The target is a DUF722 domain-containing protein from Lactococcus, and the sequence shown may be one domain of it. The site considered here spans helices and loops, including the start of the chain, and mixes aromatic, aliphatic, polar and charged side chains.

Target sequence: MADKLDRLIKDYVTGNLDKQIQSRINTITFKIKYKSKPDNLGIRTAYKGGSEQESALLIQEKLDKALDEDEELNTLLSNKREFDRWWPSEDELVKKALSIYYKKKWTWNGVALDIGTDRSTIFRRLDELKSRLSPYIIW

Starting design, a 74-residue minibinder: DIIIYLLIRLISLRRQARRLKRAIQQLSAKHHEREEKIDRYEEPPGMRELNELMRQYQDVQRQIRETRQQLAAQ

Backbone model:
Amino acid sequence: MADKLDRLIKDYVTGNLDKQIQSRINTITFKIKYKSKPDNLGIRTAYKGGSEQESALLIQEKLDKALDEDEELNTLLSNKREFDRWWPSEDELVKKALSIYYKKKWTWNGVALDIGTDRSTIFRRLDELKSRLSPYIIW
Amino acid sequence: DIIIYLLIRLISLRRQARRLKRAIQQLSAKHHEREEKIDRYEEPPGMRELNELMRQYQDVQRQIRETRQQLAAQ
């Protein structure tokens, strides 16, 4: 079974991490904008204690606070930042191997064949990578 | 003529290597999910056919190297 760090690397390489971040933002946004308490039965309206500009400002401030305080979103963003810092500096062989494996969905033998190395070399470099990333990743 | 023989052999071996590589890549796509579920330091189950194709590919590559060495000696 791939460990949790393997799954996070997969999510980053495939773009699924970005999708998870957007999905969480959308969920929080929906909760703030469309789950406001109704003034009466069956009607959902903005609070009418001020101008439309003030109500929109209050909703935006509430949304900003909810996004800043959401632990799941902050974890995803922290891990995204660490992956974005790491990926450009990583060895090109490792980046190519990960991209082929997770995007083309070949076996590691197939990946090794394509990039011109052996499977054990790939695994050694992946273990080294995981050791470098592990201290900075939030679970 | 030995040179013509070796050139024809090299062409045949390269063609065989390309065929094996394509077969390996096609079969590899079928087995990806199975490999992803296991410890990557263990031999993947149900991949006997893929491993055999890899062995054949390595053997063909060895023969290509030997044929090139024989050509260089001419």
């Amino acid at each position: 079974m791939a460990d949790k760090l393997d799954r996070l690397i997969k999510d980053y390489v495939t773009g699924n991490l970005d999708k998870q971040i957007q999905s969480r933002i959308n969920t929080i946004t929906f909760k703030i904008k469309y789950k406001s308490k109704p003034d009466n039965l069956g009607i959902r309206t903005a609070y009418k204690g001020g101008s439309e500009q003030e109500s929109a400002l209050l909703i935006q401030e509430k949304l900003d606070k909810a996004l800043d305080e959401d632990e799941e979103l902050n974890t995803l963003l922290s891990n995204k930042r660490e992956f974005d810092r790491w990926w450009p500096s990583e060895d090109e062989l490792v980046k190519k191997a990960l991209s082929i494996y997770y995007k083309k969905k070949w076996t590691w033998n197939g990946v090794a064949l394509d990039i011109g190395t052996d499977r054990s070399t790939i695994f050694r470099r992946l273990d080294e990578l995981k050791s470098r990333l592990s201290p900075y990743i939030i679970w | 003529d030995i040179i013509i023989y070796l050139l024809i052999r090299l062409i045949s071996l390269r063609r065989q290597a390309r065929r094996l590589k394509r077969a390996i890549q096609q079969l590899s796509a079928k087995h990806h999910e199975r490999e992803e579920k296991i410890d990557r330091y263990e031999e993947p189950p149900g991949m006997r056919e893929l491993n055999e194709l890899m062995r054949q590919y390595q053997d063909v590559q060895r023969q290509i190297r030997e044929t090139r060495q024989q050509l260089a000696a001419q």

All structures and binding effects described here are computed; none is measured.

Trial 1. Does H32F make the starting design a better or a worse binder?

Result: A worse binder, by prediction. Phenylalanine removes the hydrogen-bonding groups of His32 in the binder's first helix, but neither version docks reliably, so contacts cannot explain the drop.

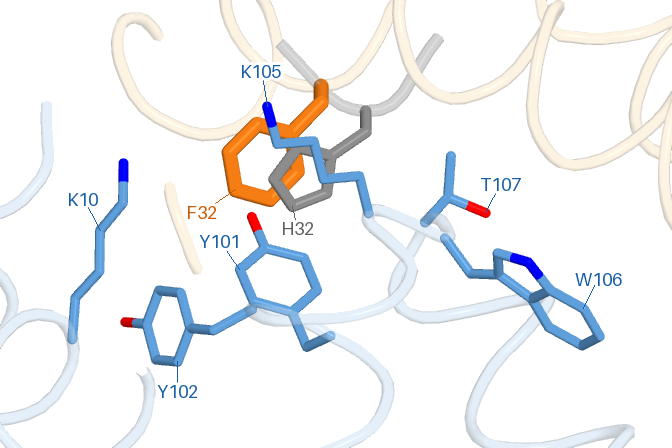
H32F, with the old side chain in gray, the new one in orange and target residues, including Tyr101, Lys105 and Trp106, in blue. Dashes in these pictures mark polar contacts in a single prediction; the text goes by what most predictions agree on, which may be fewer bonds.

Trial 2. Is the A29Q variant worth synthesizing if the goal is tighter binding?

Result: Probably not; predicted binding looks unchanged. A longer, polar side chain in the first helix leaves the binder's placement uncertain, and the swap is dropped.

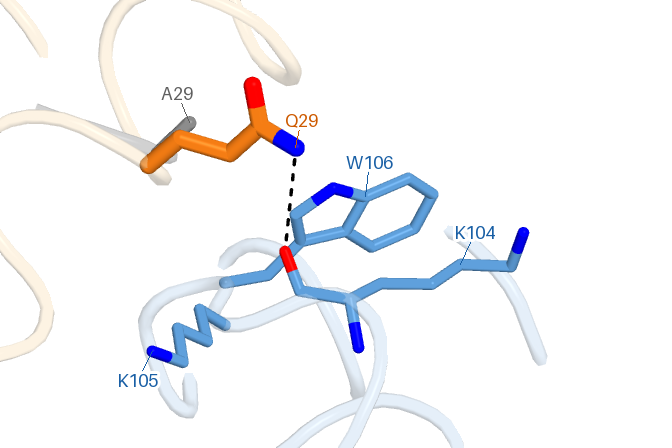
A29Q with target Lys104, Lys105 and Trp106.

Trial 3. Does the D39G variant bind less or more avidly than the starting design?

Result: About equally avidly, as modelled. Glycine takes a negative charge out of the binder's loop and allows more flexibility, but no dependable binding mode emerges. The swap is set aside.

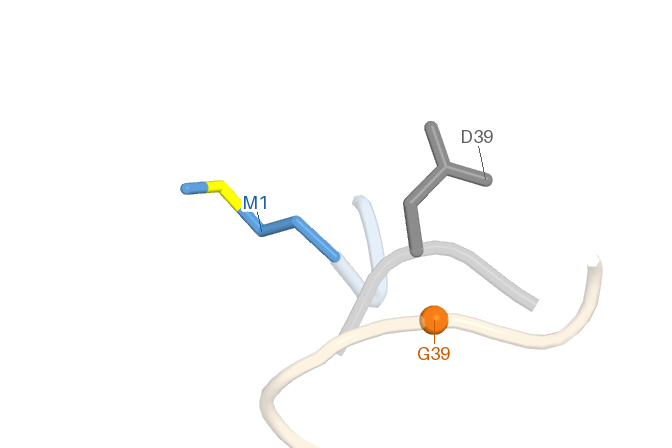
D39G with target Met1.

Trial 4. True or false: H32F with Y41G would boost affinity.

Result: False; predicted affinity goes down. The binder's first helix gains a nonpolar ring and its loop loses an aromatic one. The complex is too uncertain to supply a reason.

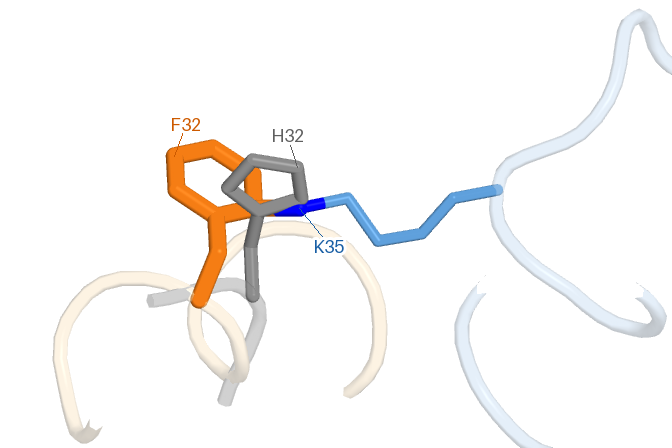
H32F with target Lys35, the old binder laid onto the new pose.

Trial 5. Does Y41G alone make a better or a worse binder?

Result: A worse one, as computed. Removing the loop's tyrosine is unfavorable by itself in this design, though there are no trustworthy contacts to say why.

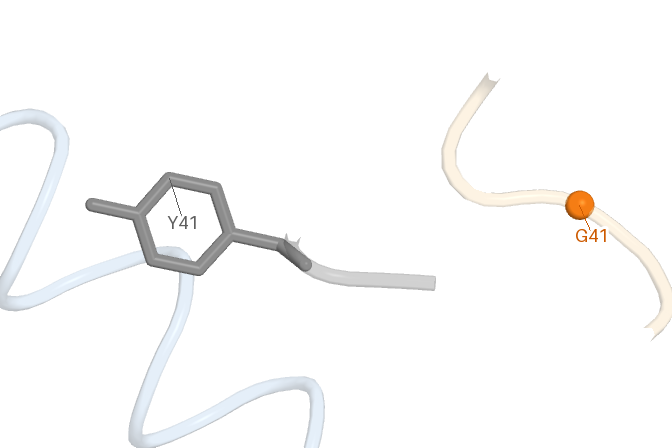
Y41G, the old binder laid onto the new pose, with no target residue near enough to draw.

Trial 6. Is R40I worth making for tighter binding?

Result: No, it is predicted to bind worse. A branched hydrocarbon replaces a positive charge in the binder's loop, and docking remains unresolved. The starting design is still the best design so far.

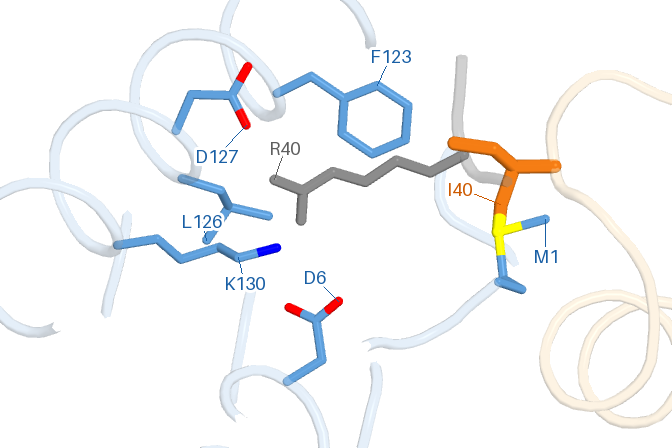
R40I with target Met1, Asp6, Phe123, Leu126, Asp127 and Lys130.

Trial 7. Does the L50E variant bind less or more avidly than the best design so far?

Result: More avidly, by prediction. The binder now takes a credible position, with Glu50 in its second helix hydrogen bonding to target Thr107 and Asn109 and resting against Thr107. A carboxylate accepts hydrogen bonds that leucine's side chain cannot, which probably anchors the helix at this polar patch. L50E is kept.

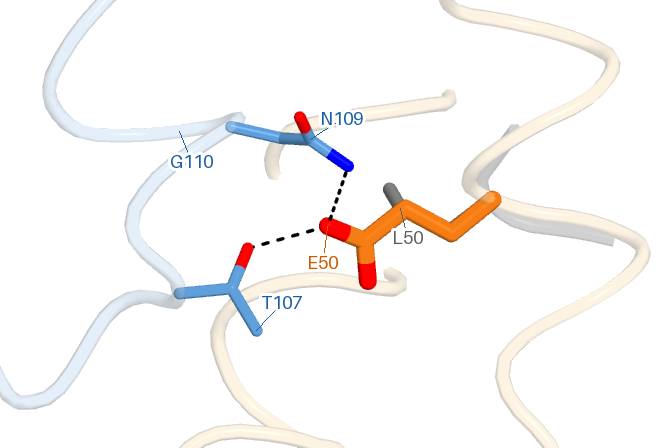
L50E with target Thr107, Asn109 and Gly110.

Trial 8. True or false: adding D39G to this design would boost affinity.

Result: True, predicted affinity goes up. Loop residue Asp39 lies against target Met1, whereas glycine only grazes Met1 and Ala2. The gains appear nearby: binder Glu35 hydrogen bonds to target Tyr101, binder Glu36 meets target Tyr102, and binder Ile38 bonds backbone to backbone with target Met1. Glycine may let the end of the helix settle, a benefit that seems to require an already docked binder. D39G is kept.

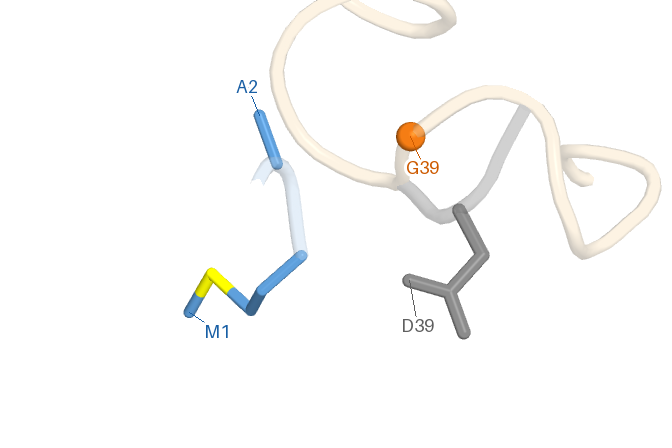
D39G with target Met1 and Ala2.

Trial 9. Do Q25R and I38V together make a better or a worse binder?

Result: A better binder, as modelled. In the first helix, Arg25 lies against target Trp106, which Gln25 only brushes. Val38 gives up Ile38's backbone hydrogen bond to target Met1, and binder Glu36 leaves target Tyr102. Arginine pairs well with aromatic rings and may outweigh these losses, but neither swap is tested alone. Both carry forward.

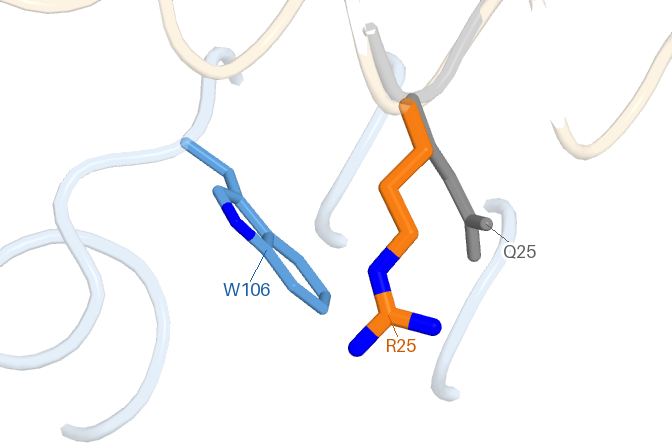
Q25R with target Trp106.

Trial 10. Is E35I worth synthesizing for tighter binding?

Result: No, it is expected to bind far worse. Glu35, in the first helix, nestles against target Thr107 and Trp108 and hydrogen bonds to Tyr101 and the Trp108 backbone. Isoleucine merely skims all three. Binder Ser28 and Glu36 also lose backbone hydrogen bonds to the target, suggesting that the carboxylate steadies a wider network.

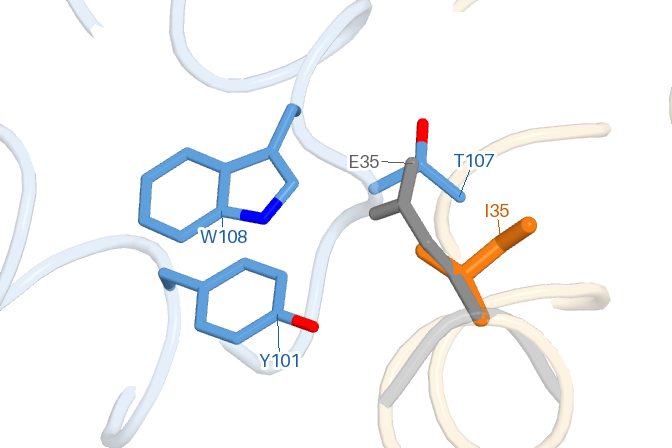
E35I with target Tyr101, Thr107 and Trp108.

Trial 11. With R40I, does the best design so far bind less or more avidly?

Result: About equally avidly, as computed. Loop residue Arg40 touches target Trp108, Phe123 and Leu126 and forms a salt bridge with Asp127, but sits near the like-charged Lys130. Isoleucine contacts Phe123, Leu126 and Asp127 with neither bridge nor repulsion. Binder Glu43 gains a salt bridge to target Arg119, and binder Glu36 regains target Tyr102. The changes seem to cancel, and the swap is not kept.

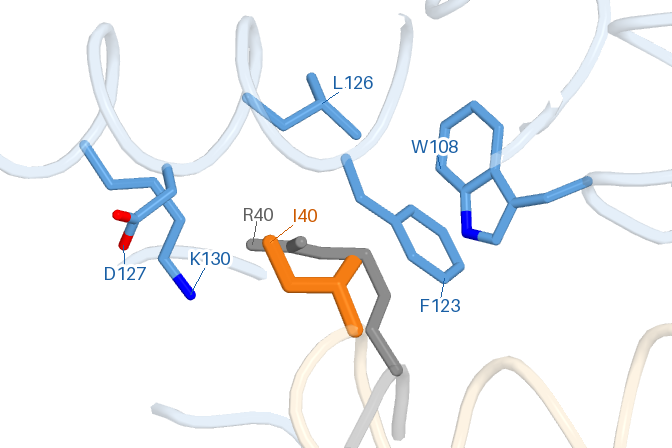
R40I with target Trp108, Phe123, Leu126, Asp127 and Lys130.

Trial 12. True or false: K21L with R40L would boost affinity.

Result: False; predicted affinity falls sharply. In the first helix, Leu21 touches target Leu113 as lysine does. Leu40 retains only Phe123 among arginine's target partners, and binder Ser28 loses its backbone hydrogen bond to target Thr107. Neither swap is isolated, and the missing Asp127 bridge is an unlikely sole cause, since R40I loses it too.

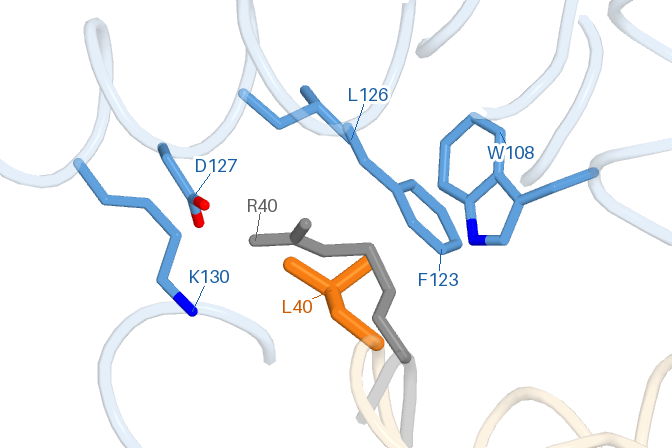
R40L with target Trp108, Phe123, Leu126, Asp127 and Lys130.

Trial 13. Do R25E and E50L make a better or a worse binder?

Result: A far worse binder, by prediction. The swaps remove the arginine lying on target Trp106 and the glutamate bonded to target Thr107 and Asn109, and the binder no longer docks reliably. This fits an anchoring role for Glu50, although the charge reversal at binder position 25 may contribute.

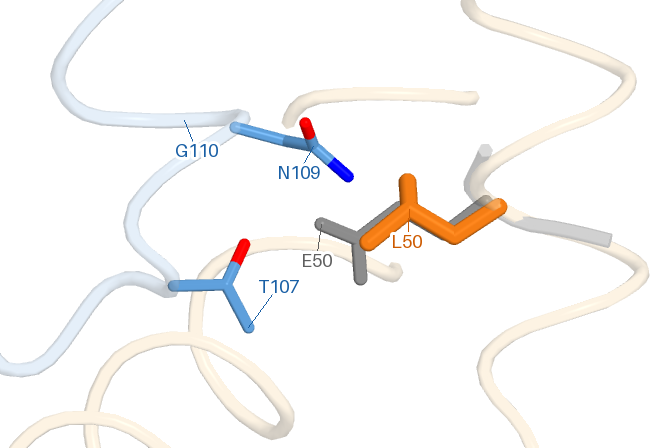
E50L with target Thr107, Asn109 and Gly110, the variant laid onto the earlier design's pose.

Trial 14. Is a variant with E36Q and R40L worth making for tighter binding?

Result: No, modelled binding is much weaker. In the first helix, Glu36 forms a salt bridge with target Lys10, and its backbone hydrogen bonds to Tyr101; neutral glutamine makes only glancing contacts. Leu40 keeps target Trp108 and Leu126 but loses Asp127 and Phe123, the latter now met by binder Tyr41. Either swap could be responsible.

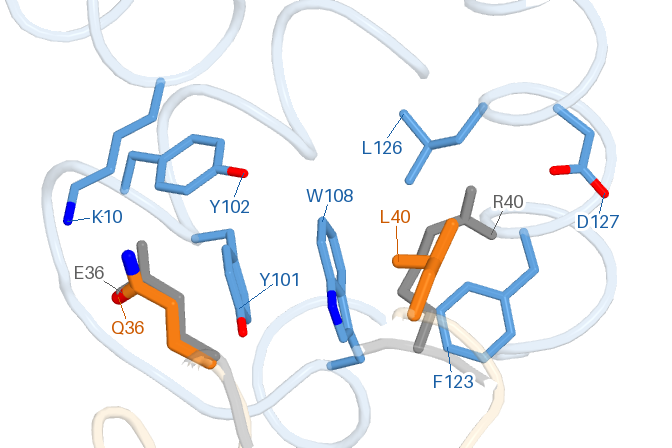
R40L and E36Q with target residues including Lys10, Tyr101, Trp108 and Asp127.

Trial 15. Does a variant with R40I and Y41G bind less or more avidly than the best design so far?

Result: More avidly, as predicted. Both loop residues give up their bonds to target Asp127, and the charge near Lys130 disappears. Ile40 sits against target Asp6 and Leu126, its backbone hydrogen bonding to Asp6, while Gly41 hardly reaches Phe123. Binder Glu36 and Glu43 again pick up target Tyr102 and Arg119, respectively. Since R40I alone is neutral in this design, glycine plausibly lets the loop reseat. Both swaps are kept, although each hurts the starting design.

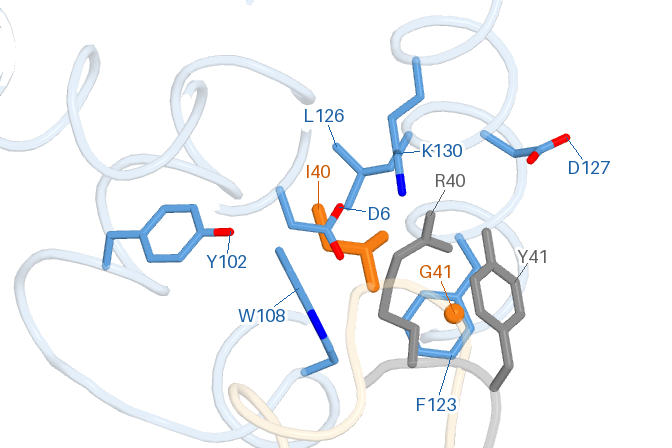
R40I and Y41G with target residues including Asp6, Phe123, Leu126 and Asp127.

Trial 16. True or false: K21F with E36Q would boost affinity.

Result: False; computed affinity drops steeply. Phe21 keeps lysine's contact with target Leu113. Gln36 hydrogen bonds with target Tyr101 but loses Tyr102 and the Lys10 salt bridge, and binder Val38 loses a backbone bond to target Met1 present in the best design so far. The missing negative charge is a plausible cause, though the swaps are not separated.

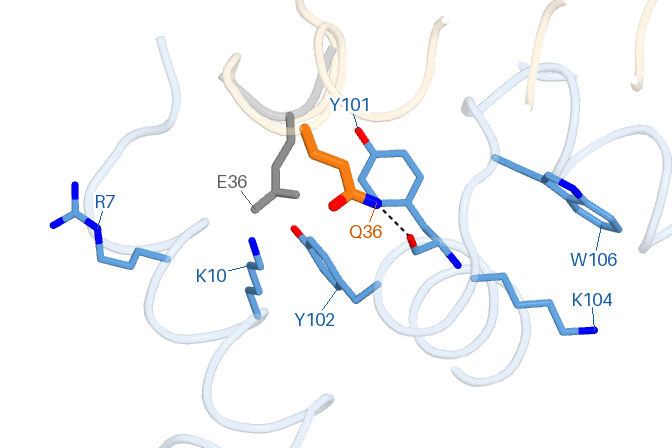
E36Q with target residues including Lys10, Tyr101 and Tyr102.

Trial 17. Do R25L and G39A make a better or a worse binder?

Result: Neither; predicted binding stays comparable. Leu25 keeps target Trp106 and adds Gly110, but forfeits the salt bridge Arg25 now makes with target Asp114. Where Gly39 makes only faint contacts, Ala39 takes over Val38's backbone bond to target Met1, and binder Ile40 gains target Trp108 and Phe123. Extra packing may offset the lost bridge. Neither swap is kept.

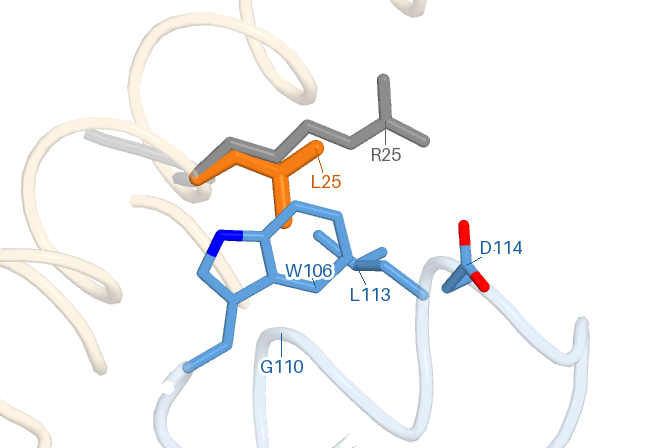
R25L with target Trp106, Gly110, Leu113 and Asp114.

Trial 18. Is E36Y worth synthesizing for tighter binding?

Result: No, it is predicted to bind far worse. Tyrosine preserves contact with target Lys10, Tyr101 and Tyr102, but offers Lys10 a hydrogen bond in place of a salt bridge. Together with both E36Q variants, this suggests that the charge itself matters.

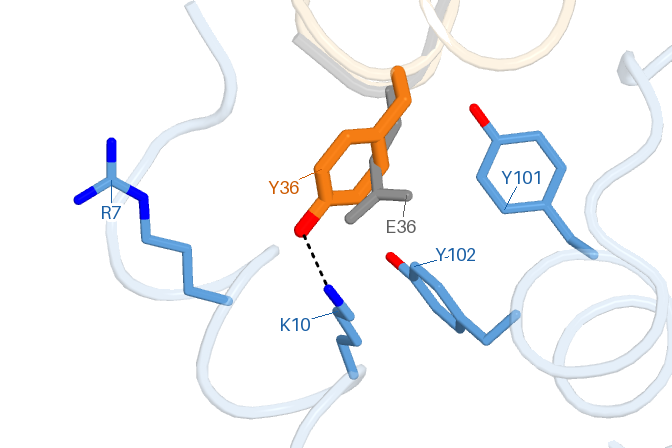
E36Y with target Arg7, Lys10, Tyr101 and Tyr102.

Trial 19. Does a variant with H32F and D59E bind less or more avidly?

Result: About equally avidly, as modelled. Like histidine, Phe32 fits against target Tyr101, Lys105 and Trp106, though it lacks the hydrogen bond to the Trp106 backbone. Binder Ser28 and Glu36 lose packing against target Thr107 and Tyr102, respectively. Position 59, in the binder's second helix, has no lasting target contact either way. Ring packing may be enough at position 32 here, but neither swap is kept.

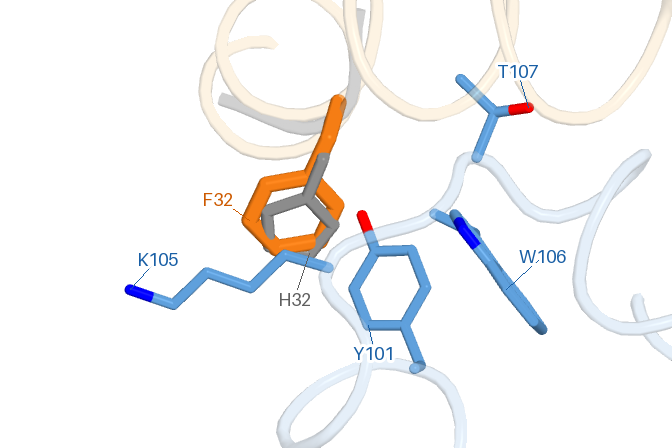
H32F with target Tyr101, Lys105, Trp106 and Thr107.

The overall best design comes from trial 15. It carries Q25R, I38V, D39G, R40I, Y41G and L50E, has a confidently modelled interface and is predicted to bind far better than the start.

Final sequence: DIIIYLLIRLISLRRQARRLKRAIRQLSAKHHEREEKVGIGEEPPGMREENELMRQYQDVQRQIRETRQQLAAQ

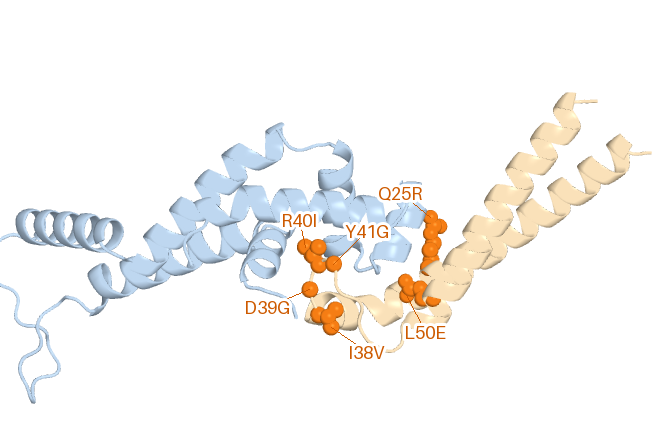
The final complex, with the target pale blue, the binder pale orange and side chains that differ from the start as orange spheres.

Against this target, the predictions favor three binder glutamates: Glu50 for target Thr107 and Asn109, Glu35 for the target's Trp108 backbone, and Glu36 for target Lys10. Around target Trp106, they favor a ring at binder position 32 and a side chain that packs well at 25, where arginine also pairs with target Asp114. In the binder's loop, they favor glycines at 39 and 41 flanking Ile40, once Glu50 is present. Binder Lys21, Ile24 and Tyr57 cover target Leu113, Ser28 bonds to target Thr107, and Glu43 pairs with target Arg119, though none is tested individually.

The predictions argue against hydrophobic replacements at binder positions 35 and 50 and against losing the negative charge at 36. Leucine at 40 and hydrophobic swaps at 21 also warrant caution, although they fare badly in pairs and are never tried alone.